Researcher: Which surface of the target does this minibinder cover? The target is the UPF0235 protein G4O13_00445, from Chloroflexota.

Target sequence: MSQKKATIQVHVQPGARSNELSWLEDGILRVKVTAPPRKGRANQALVALMAEVLGVPKSAVQIIRGTTGRRKLLAIQGLDSGELKKRLSVVEAGK

Starting binder: SDEERVYLALSRVLLLILIVKTPKEQREKAKEMRDALREIVRLPAPEEYPEVVRLLKKLARQAKRKGRKLFLKMIRKAIRKVKAMQ

The two are predicted to dock like this:
């Protein structure tokens, strides 16, 4: 069984008009979700969206640390950091 | 496997929809979108075609909501191709 995992720091903006991904200046992935910022709705939407864009099951995506505000650290099971970077490479090209 | 490749190609299509905003950016990324859509059309087994069509329709709806006219046209063409093989 693979023990591969990667982490990624994200900034979540709930209540957006549409889902969106972009890089912030400091290398944090900005993730806009339409879900409201209440009762875990934004977190659920974040996990679902990241699973879809990374091509992994929802169960492979876990929020392992929240900082104050909207910054979160995600763990992605089944990918190493190189694979994570490759799957997000098109986002990096827009820097 | 072919199934894993199709799933990753679908994820790539979604990612392009979420990061690309302007018509110029869509034209700049058109090759990447076309390449991903070709895998989604080419690789599935016939029993997978209904699910692939469902997923492509979901992506088309997202592209439409975000005003991605070029990507929407490309995704709809891929849907027609998969449907034609059923």
């Amino acid at each position: 069984m693979s023990q591969k995992k990667a982490t990624i720091q994200v900034h979540v903006q709930p209540g957006a008009r549409s889902n969106e991904l972009s890089w912030l200046e400091d290398g944090i992935l900005r993730v806009k979700v339409t879900a409201p910022p209440r009762k875990g709705r934004a977190n659920q939407a974040l996990v679902a969206l990241m699973a879809e864009v990374l091509g992994v099951p929802k169960s492979a995506v876990q929020i392992i640390r929240g900082t104050t505000g909207r910054r979160k650290l995600l763990a992605i099971q089944g990918l190493d950091s190189g694979e994570l970077k490759k799957r997000l490479s098109v986002v990096e090209a827009g820097k | 496997s072919d199934e894993e490749r199709v799933y990753l190609a679908l994820s790539r299509v979604l990612l392009l929809i979420l990061i690309v905003k302007t018509p110029k950016e869509q034209r700049e990324k058109a090759k990447e979108m076309r390449d991903a859509l070709r895998e989604i059309v080419r690789l599935p087994a016939p029993e997978e075609y209904p699910e692939v069509v469902r997923l492509l329709k979901k992506l088309a709806r997202q592209a439409k909501r975000k005003g991605r006219k070029l990507f929407l046209k490309m995704i709809r063409k891929a849907i027609r191709k998969v449907k034609a093989m059923q």

Modeller: It covers a largely hydrophobic patch around the target's Leu21, Val53, Leu88 and Val90, bordered by charged residues such as Glu20, Glu52 and Arg87. The binder's first helix lies across it, with contacts from the second and third helices alongside. All structures and binding effects here are computed, not measured.

Researcher: Does Y7R reduce binding to the target?

Modeller: Yes, it is predicted to. Tyr7, in the binder's first helix, rests against the target's Gly55. The arginine mutant has no reliable pose, so its contacts cannot explain the loss. Tyrosine stays.

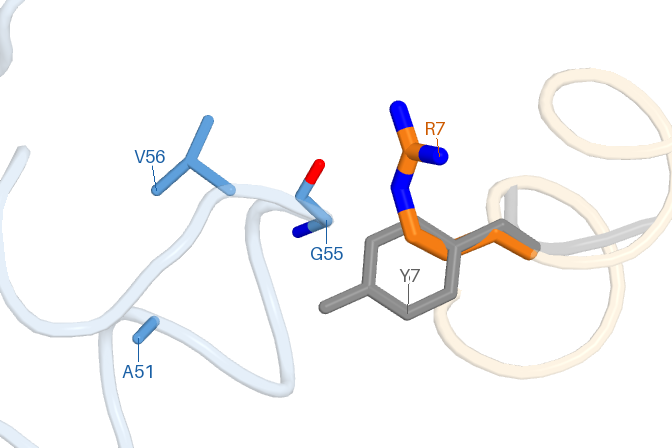
Y7R overlaid on the earlier pose near the target's Ala51, Gly55 and Val56, with the old side chain gray, the new one orange and target residues blue. Dashes in these pictures mark polar contacts in a single prediction; only those that persist from model to model count as bonds in the text.

Researcher: Does L18Y undermine what the working design already does well?

Modeller: Yes, in the prediction it does. The binder's Leu18, further along that helix, lies against the target's Asn19 and makes a backbone-to-backbone hydrogen bond with its Leu21. Tyrosine gives no dependable pose; perhaps the ring is too bulky where the backbones meet.

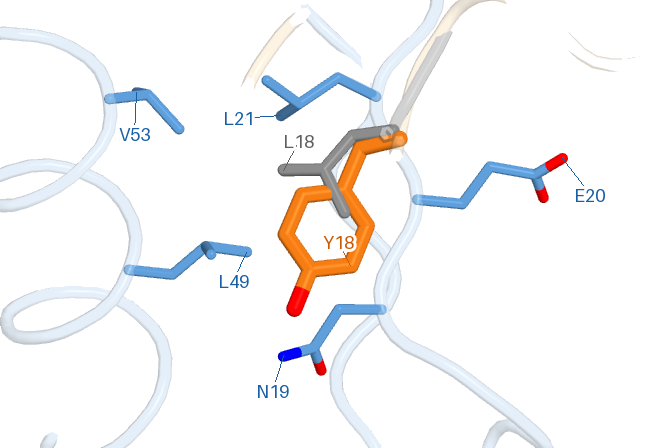
L18Y overlaid on the earlier pose, with the target's Asn19, Glu20, Leu21, Leu49 and Val53.

Researcher: Is K66A harmful or helpful to the complex?

Modeller: Helpful, by the prediction. Lys66, in the binder's third helix, hydrogen-bonds to the target's Ser18 and Asn19 backbone, whereas alanine only grazes Ser18. However, the neighbouring Arg65 now bonds to the target's Arg17 backbone and rests on its Thr34. That may outweigh the costs, which include the binder's Leu16 leaving the target's Val90 and its Glu25 approaching the like-charged target Glu92. K66A joins the working design.

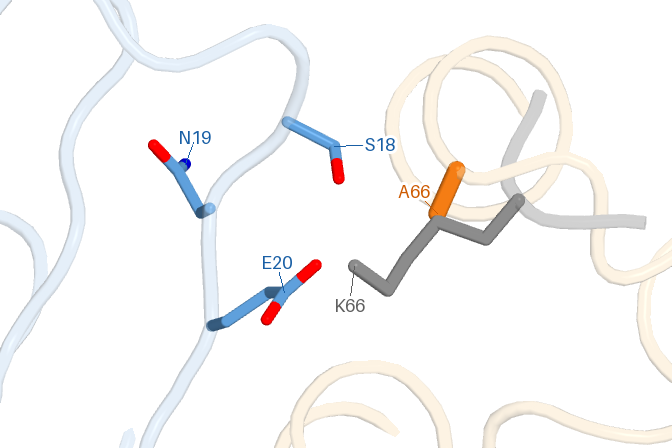
K66A beside the target's Ser18, Asn19 and Glu20.

Researcher: Does the R65S mutant bind more tightly than the working design?

Modeller: No, predicted binding is weaker. The binder's Arg65 reaches the target's Arg17 backbone, Ser18 and Thr34, while the short serine merely brushes Arg17. The target's Glu92 gains a salt bridge with the binder's Lys29 and is relieved of Glu25, but that apparently cannot replace arginine's reach.

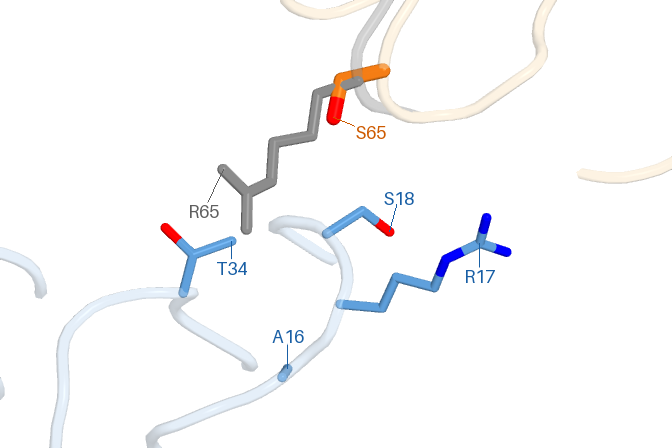
R65S with the target's Ala16, Arg17, Ser18 and Thr34.

Researcher: Imagine a binder that differs from the working design only by L8D. How would its affinity compare?

Modeller: Its predicted affinity is lower. Leucine and aspartate at this first-helix position both make only glancing contact with the target's Arg87, and no salt bridge forms. The contacts leave the drop unexplained, though aspartate is generally a poorer helix former.

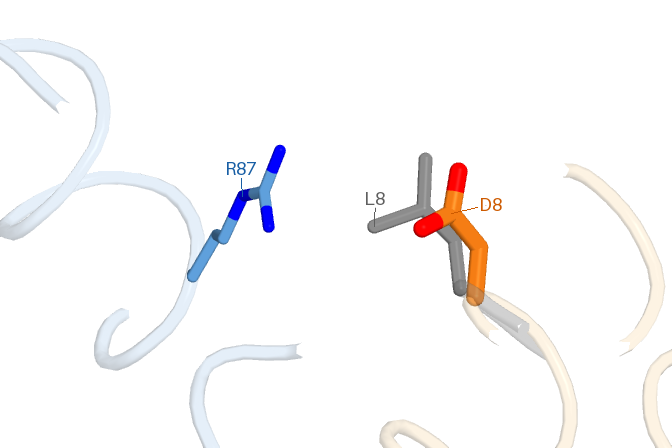
L8D near the target's Arg87.

Researcher: Which word fits the K58G mutant's binding, stronger or weaker?

Modeller: Much weaker, as modelled. Lys58, in the binder's third helix, forms a salt bridge with the target's Glu52. Glycine cannot pair with that charge and may also loosen the helix. No trustworthy pose emerges.

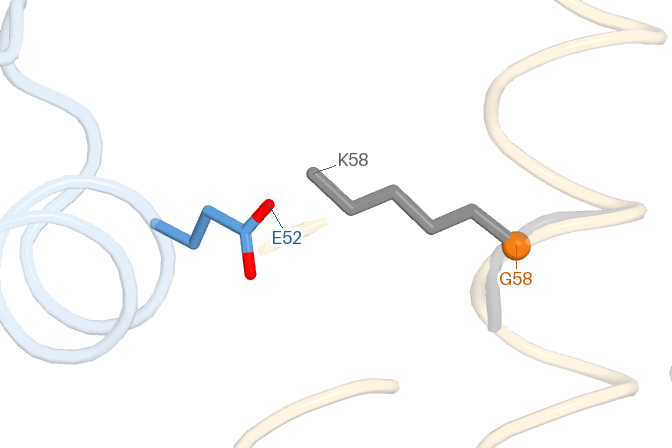
K58G overlaid on the earlier pose beside the target's Glu52.

Researcher: With K66A in place, does Y7R reduce binding?

Modeller: No, it greatly increases predicted binding. In this background the binder's Tyr7 has no stable contact, whereas arginine lies against the target's Gly55 and hydrogen-bonds to its backbone, despite the like charge of the target's Arg87 nearby. The binder's Leu16 regains the target's Val90, its Arg68 forms a salt bridge with the target's Glu20, and its Glu25 moves clear of the target's Glu92.

The same mutation was unfavorable with Lys66 present, so K66A may allow a seating in which arginine is useful. Y7R is carried forward.

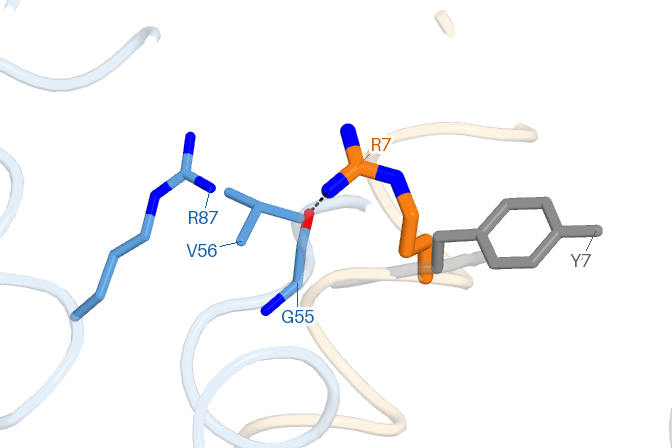
Y7R with the target's Gly55, Val56 and Arg87.

Researcher: Does I19R undermine the working design's hold on the target?

Modeller: Yes, severely, according to the prediction. Ile19, at the end of the binder's first helix, nestles against the target's Leu21 and Val90. Arginine leaves no reliable pose, plausibly because it brings a long, charged side chain into a nonpolar site.

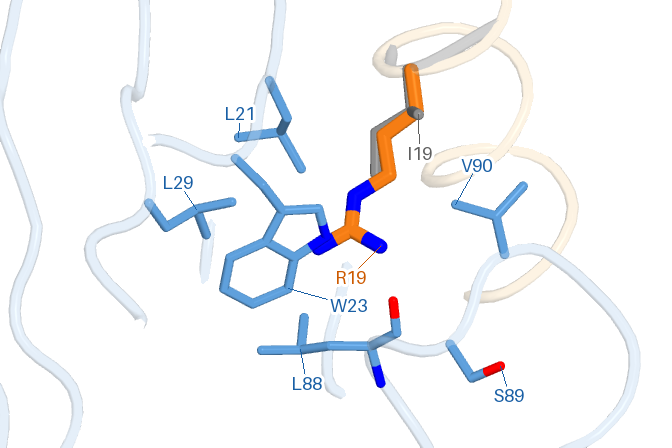
I19R overlaid on the earlier pose, with the target's Leu21, Trp23, Leu29, Leu88, Ser89 and Val90.

Researcher: Is R7E helpful or harmful?

Modeller: It is predicted to be very harmful, and the pose becomes uncertain. Glutamate might seem a better neighbour for the target's Arg87, but it cannot donate the hydrogen bond that the binder's Arg7 gives the target's Gly55 backbone. That bond may matter more here than matching charges.

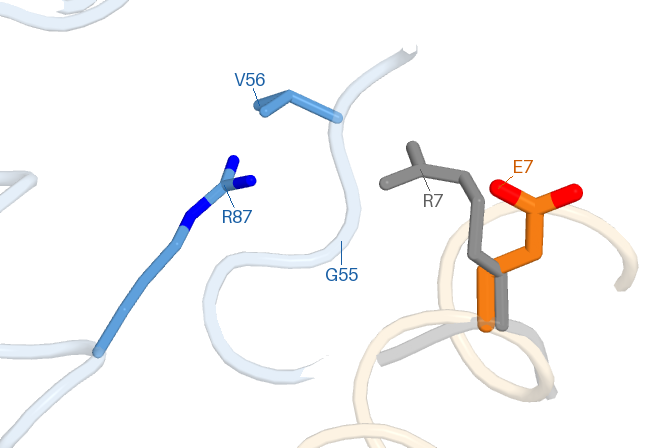
R7E overlaid on the earlier pose near the target's Gly55, Val56 and Arg87.

Researcher: Does the E32F mutant bind the target more tightly?

Modeller: Yes, it is predicted to bind more tightly. Glu32, in the binder's second helix, has no lasting contact. Phenylalanine settles against Val91 and Ala93 in the target's C-terminal tail, although the binder's Leu15 loses the target's Val90. The gain could come from that packing or from removing a negative charge near the target's Glu92. E32F enters the working design.

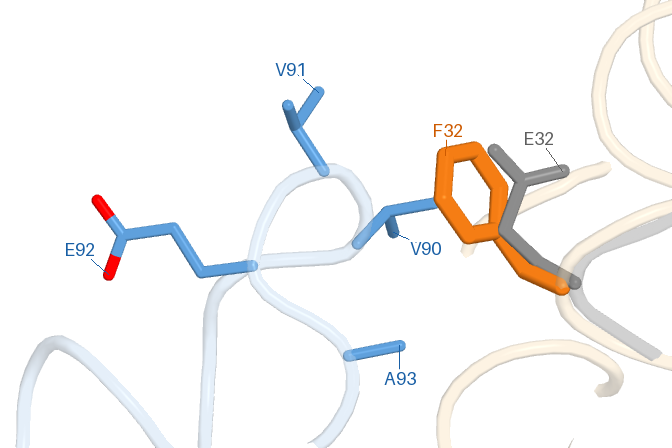
E32F with the target's Val90, Val91, Glu92 and Ala93.

Researcher: Suppose the only change to this design is R7Y. How does affinity compare?

Modeller: Predicted affinity is far lower. Tyrosine finds no stable partner, so the bond to the target's Gly55 disappears. The binder's Arg12 and Lys21 also lose their bonds to the target backbone at Ser89 and Leu21, and hydrophobic contacts with the tail reshuffle. This supports arginine at position 7 in designs carrying K66A.

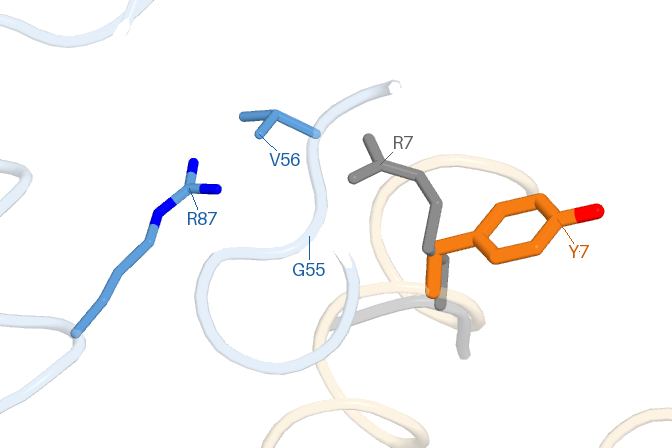
R7Y beside the target's Gly55, Val56 and Arg87.

Researcher: Stronger or weaker for K58L?

Modeller: Far weaker in the prediction, with no dependable pose. Leucine suits a helix well, yet like glycine it gives up the salt bridge between the binder's Lys58 and the target's Glu52. The lost charge pair is therefore the likelier explanation for both mutants.

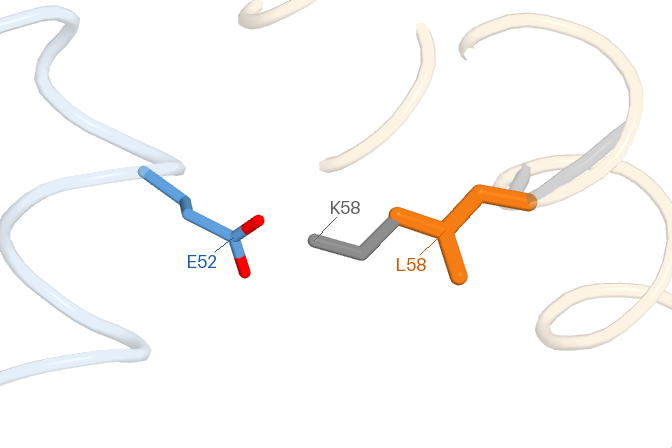
K58L overlaid on the earlier pose near the target's Glu52.

Researcher: Does F32S reduce binding?

Modeller: No, predicted binding holds about level. Serine trades the ring's packing on the target's Val91 and Ala93 for a hydrogen bond to its Glu92. The target's Val90 also regains the binder's Leu15 and accepts a backbone hydrogen bond from its Lys29. An aromatic ring thus seems optional, and being rid of the original glutamate may be what counts. The working design keeps Phe32.

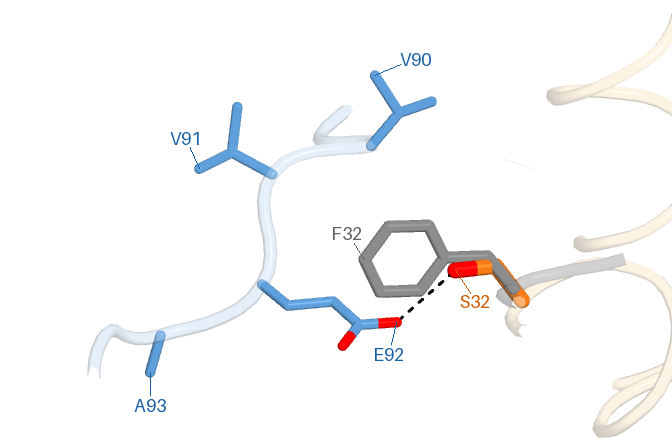
F32S with the target's Val90, Val91, Glu92 and Ala93.

Researcher: Does I19E undermine what the working design does well?

Modeller: Yes, it is predicted to undermine it badly. The binder's Ile19 rests on the target's Leu21, and glutamate yields no credible pose. With both charges faring poorly, this site appears to need a nonpolar side chain.

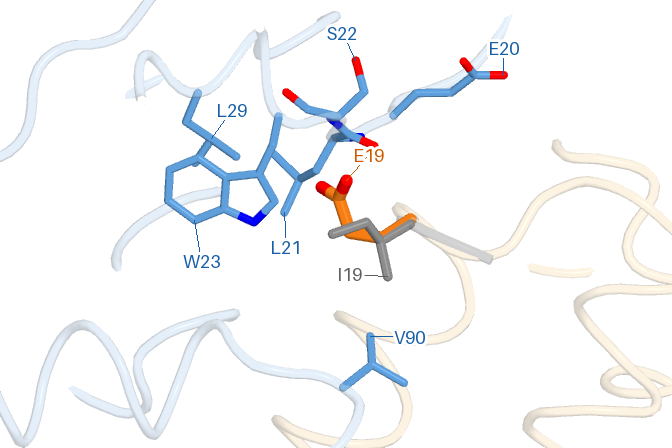
I19E overlaid on the earlier pose, with the target's Glu20, Leu21, Ser22, Trp23, Leu29 and Val90.

Researcher: Is K29Y harmful or helpful to the complex?

Modeller: Very harmful, as computed. Lysine and tyrosine at this second-helix position both lie against the target's Val90, so the local contact explains little. Elsewhere, the binder's Ser11 loses its bonds to the target backbone at Glu52 and Gly55, and its Arg12 loses the bond to Ser89. The binder's Arg7 and Ile19 gain some packing, but the ring may be nudging the first helix out of position.

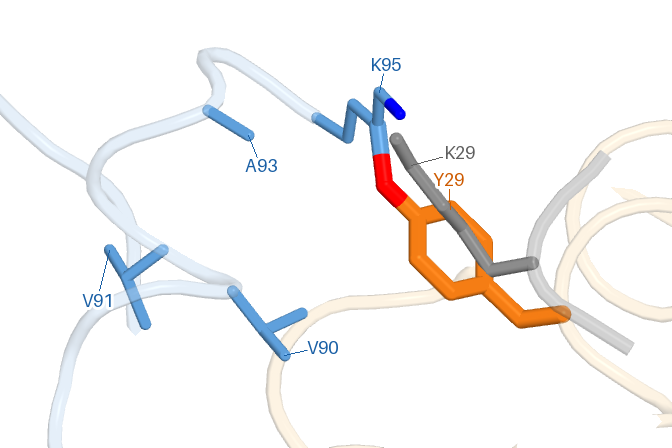
K29Y with the target's Val90, Val91, Ala93 and Lys95.

Researcher: Does the L14N mutant bind more tightly than the working design?

Modeller: No, predicted binding is much weaker. Leu14, in the binder's first helix, lies on the target's Glu52 and Val53. Asparagine still touches Val53 and adds a hydrogen bond to Glu52, but the binder's Arg12 and Leu16 let go of the target's tail, and its Leu18 loses the backbone bond to the target's Leu21. Leucine's nonpolar bulk probably seats the helix better than a polar contact can.

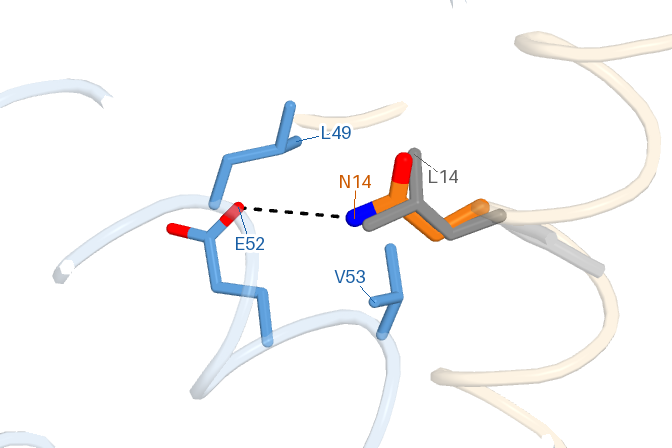
L14N with the target's Leu49, Glu52 and Val53.

Researcher: Which design comes out best overall?

Modeller: The one carrying Y7R+E32F+K66A. It is predicted to bind far better than the starting design, and its modelled interface is confident.

Final binder: SDEERVRLALSRVLLLILIVKTPKEQREKAKFMRDALREIVRLPAPEEYPEVVRLLKKLARQAKRAGRKLFLKMIRKAIRKVKAMQ

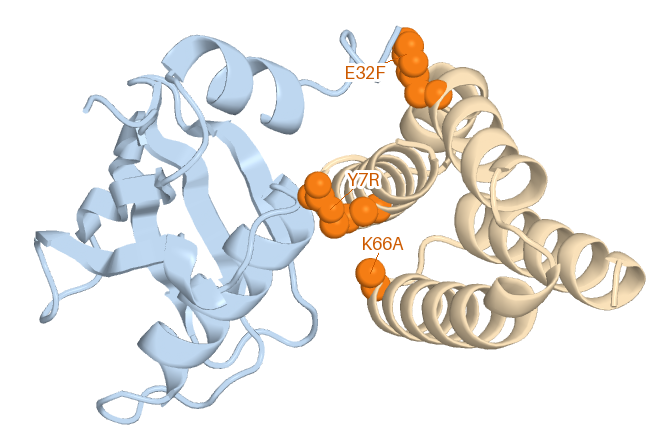
The final complex, with the target pale blue, the binder pale orange and side chains that differ from the start as orange spheres.

Researcher: So what does this target want from a binder?

Modeller: The predictions favor a nonpolar face on the binder's first helix, with Leu14 on the target's Glu52 and Val53, and Leu18 and Ile19 by its Leu21. The binder's Leu15 and Leu16 extend that face, while Ser11 and Arg12 bond to the target backbone, though none of those four was mutated.

Around this core they favor long, basic binder side chains: Lys58 for the target's Glu52, Arg65 for its Arg17 backbone, and Arg7 for its Gly55 backbone, the last only alongside the small Ala66. Binder position 32 takes phenylalanine or serine about equally well.

In the binder, the predictions argue against charge at 19, asparagine at 14, tyrosine at 18 or 29, acidic residues at 7, 8 or 32, and giving up the basic side chains at 58 or 65.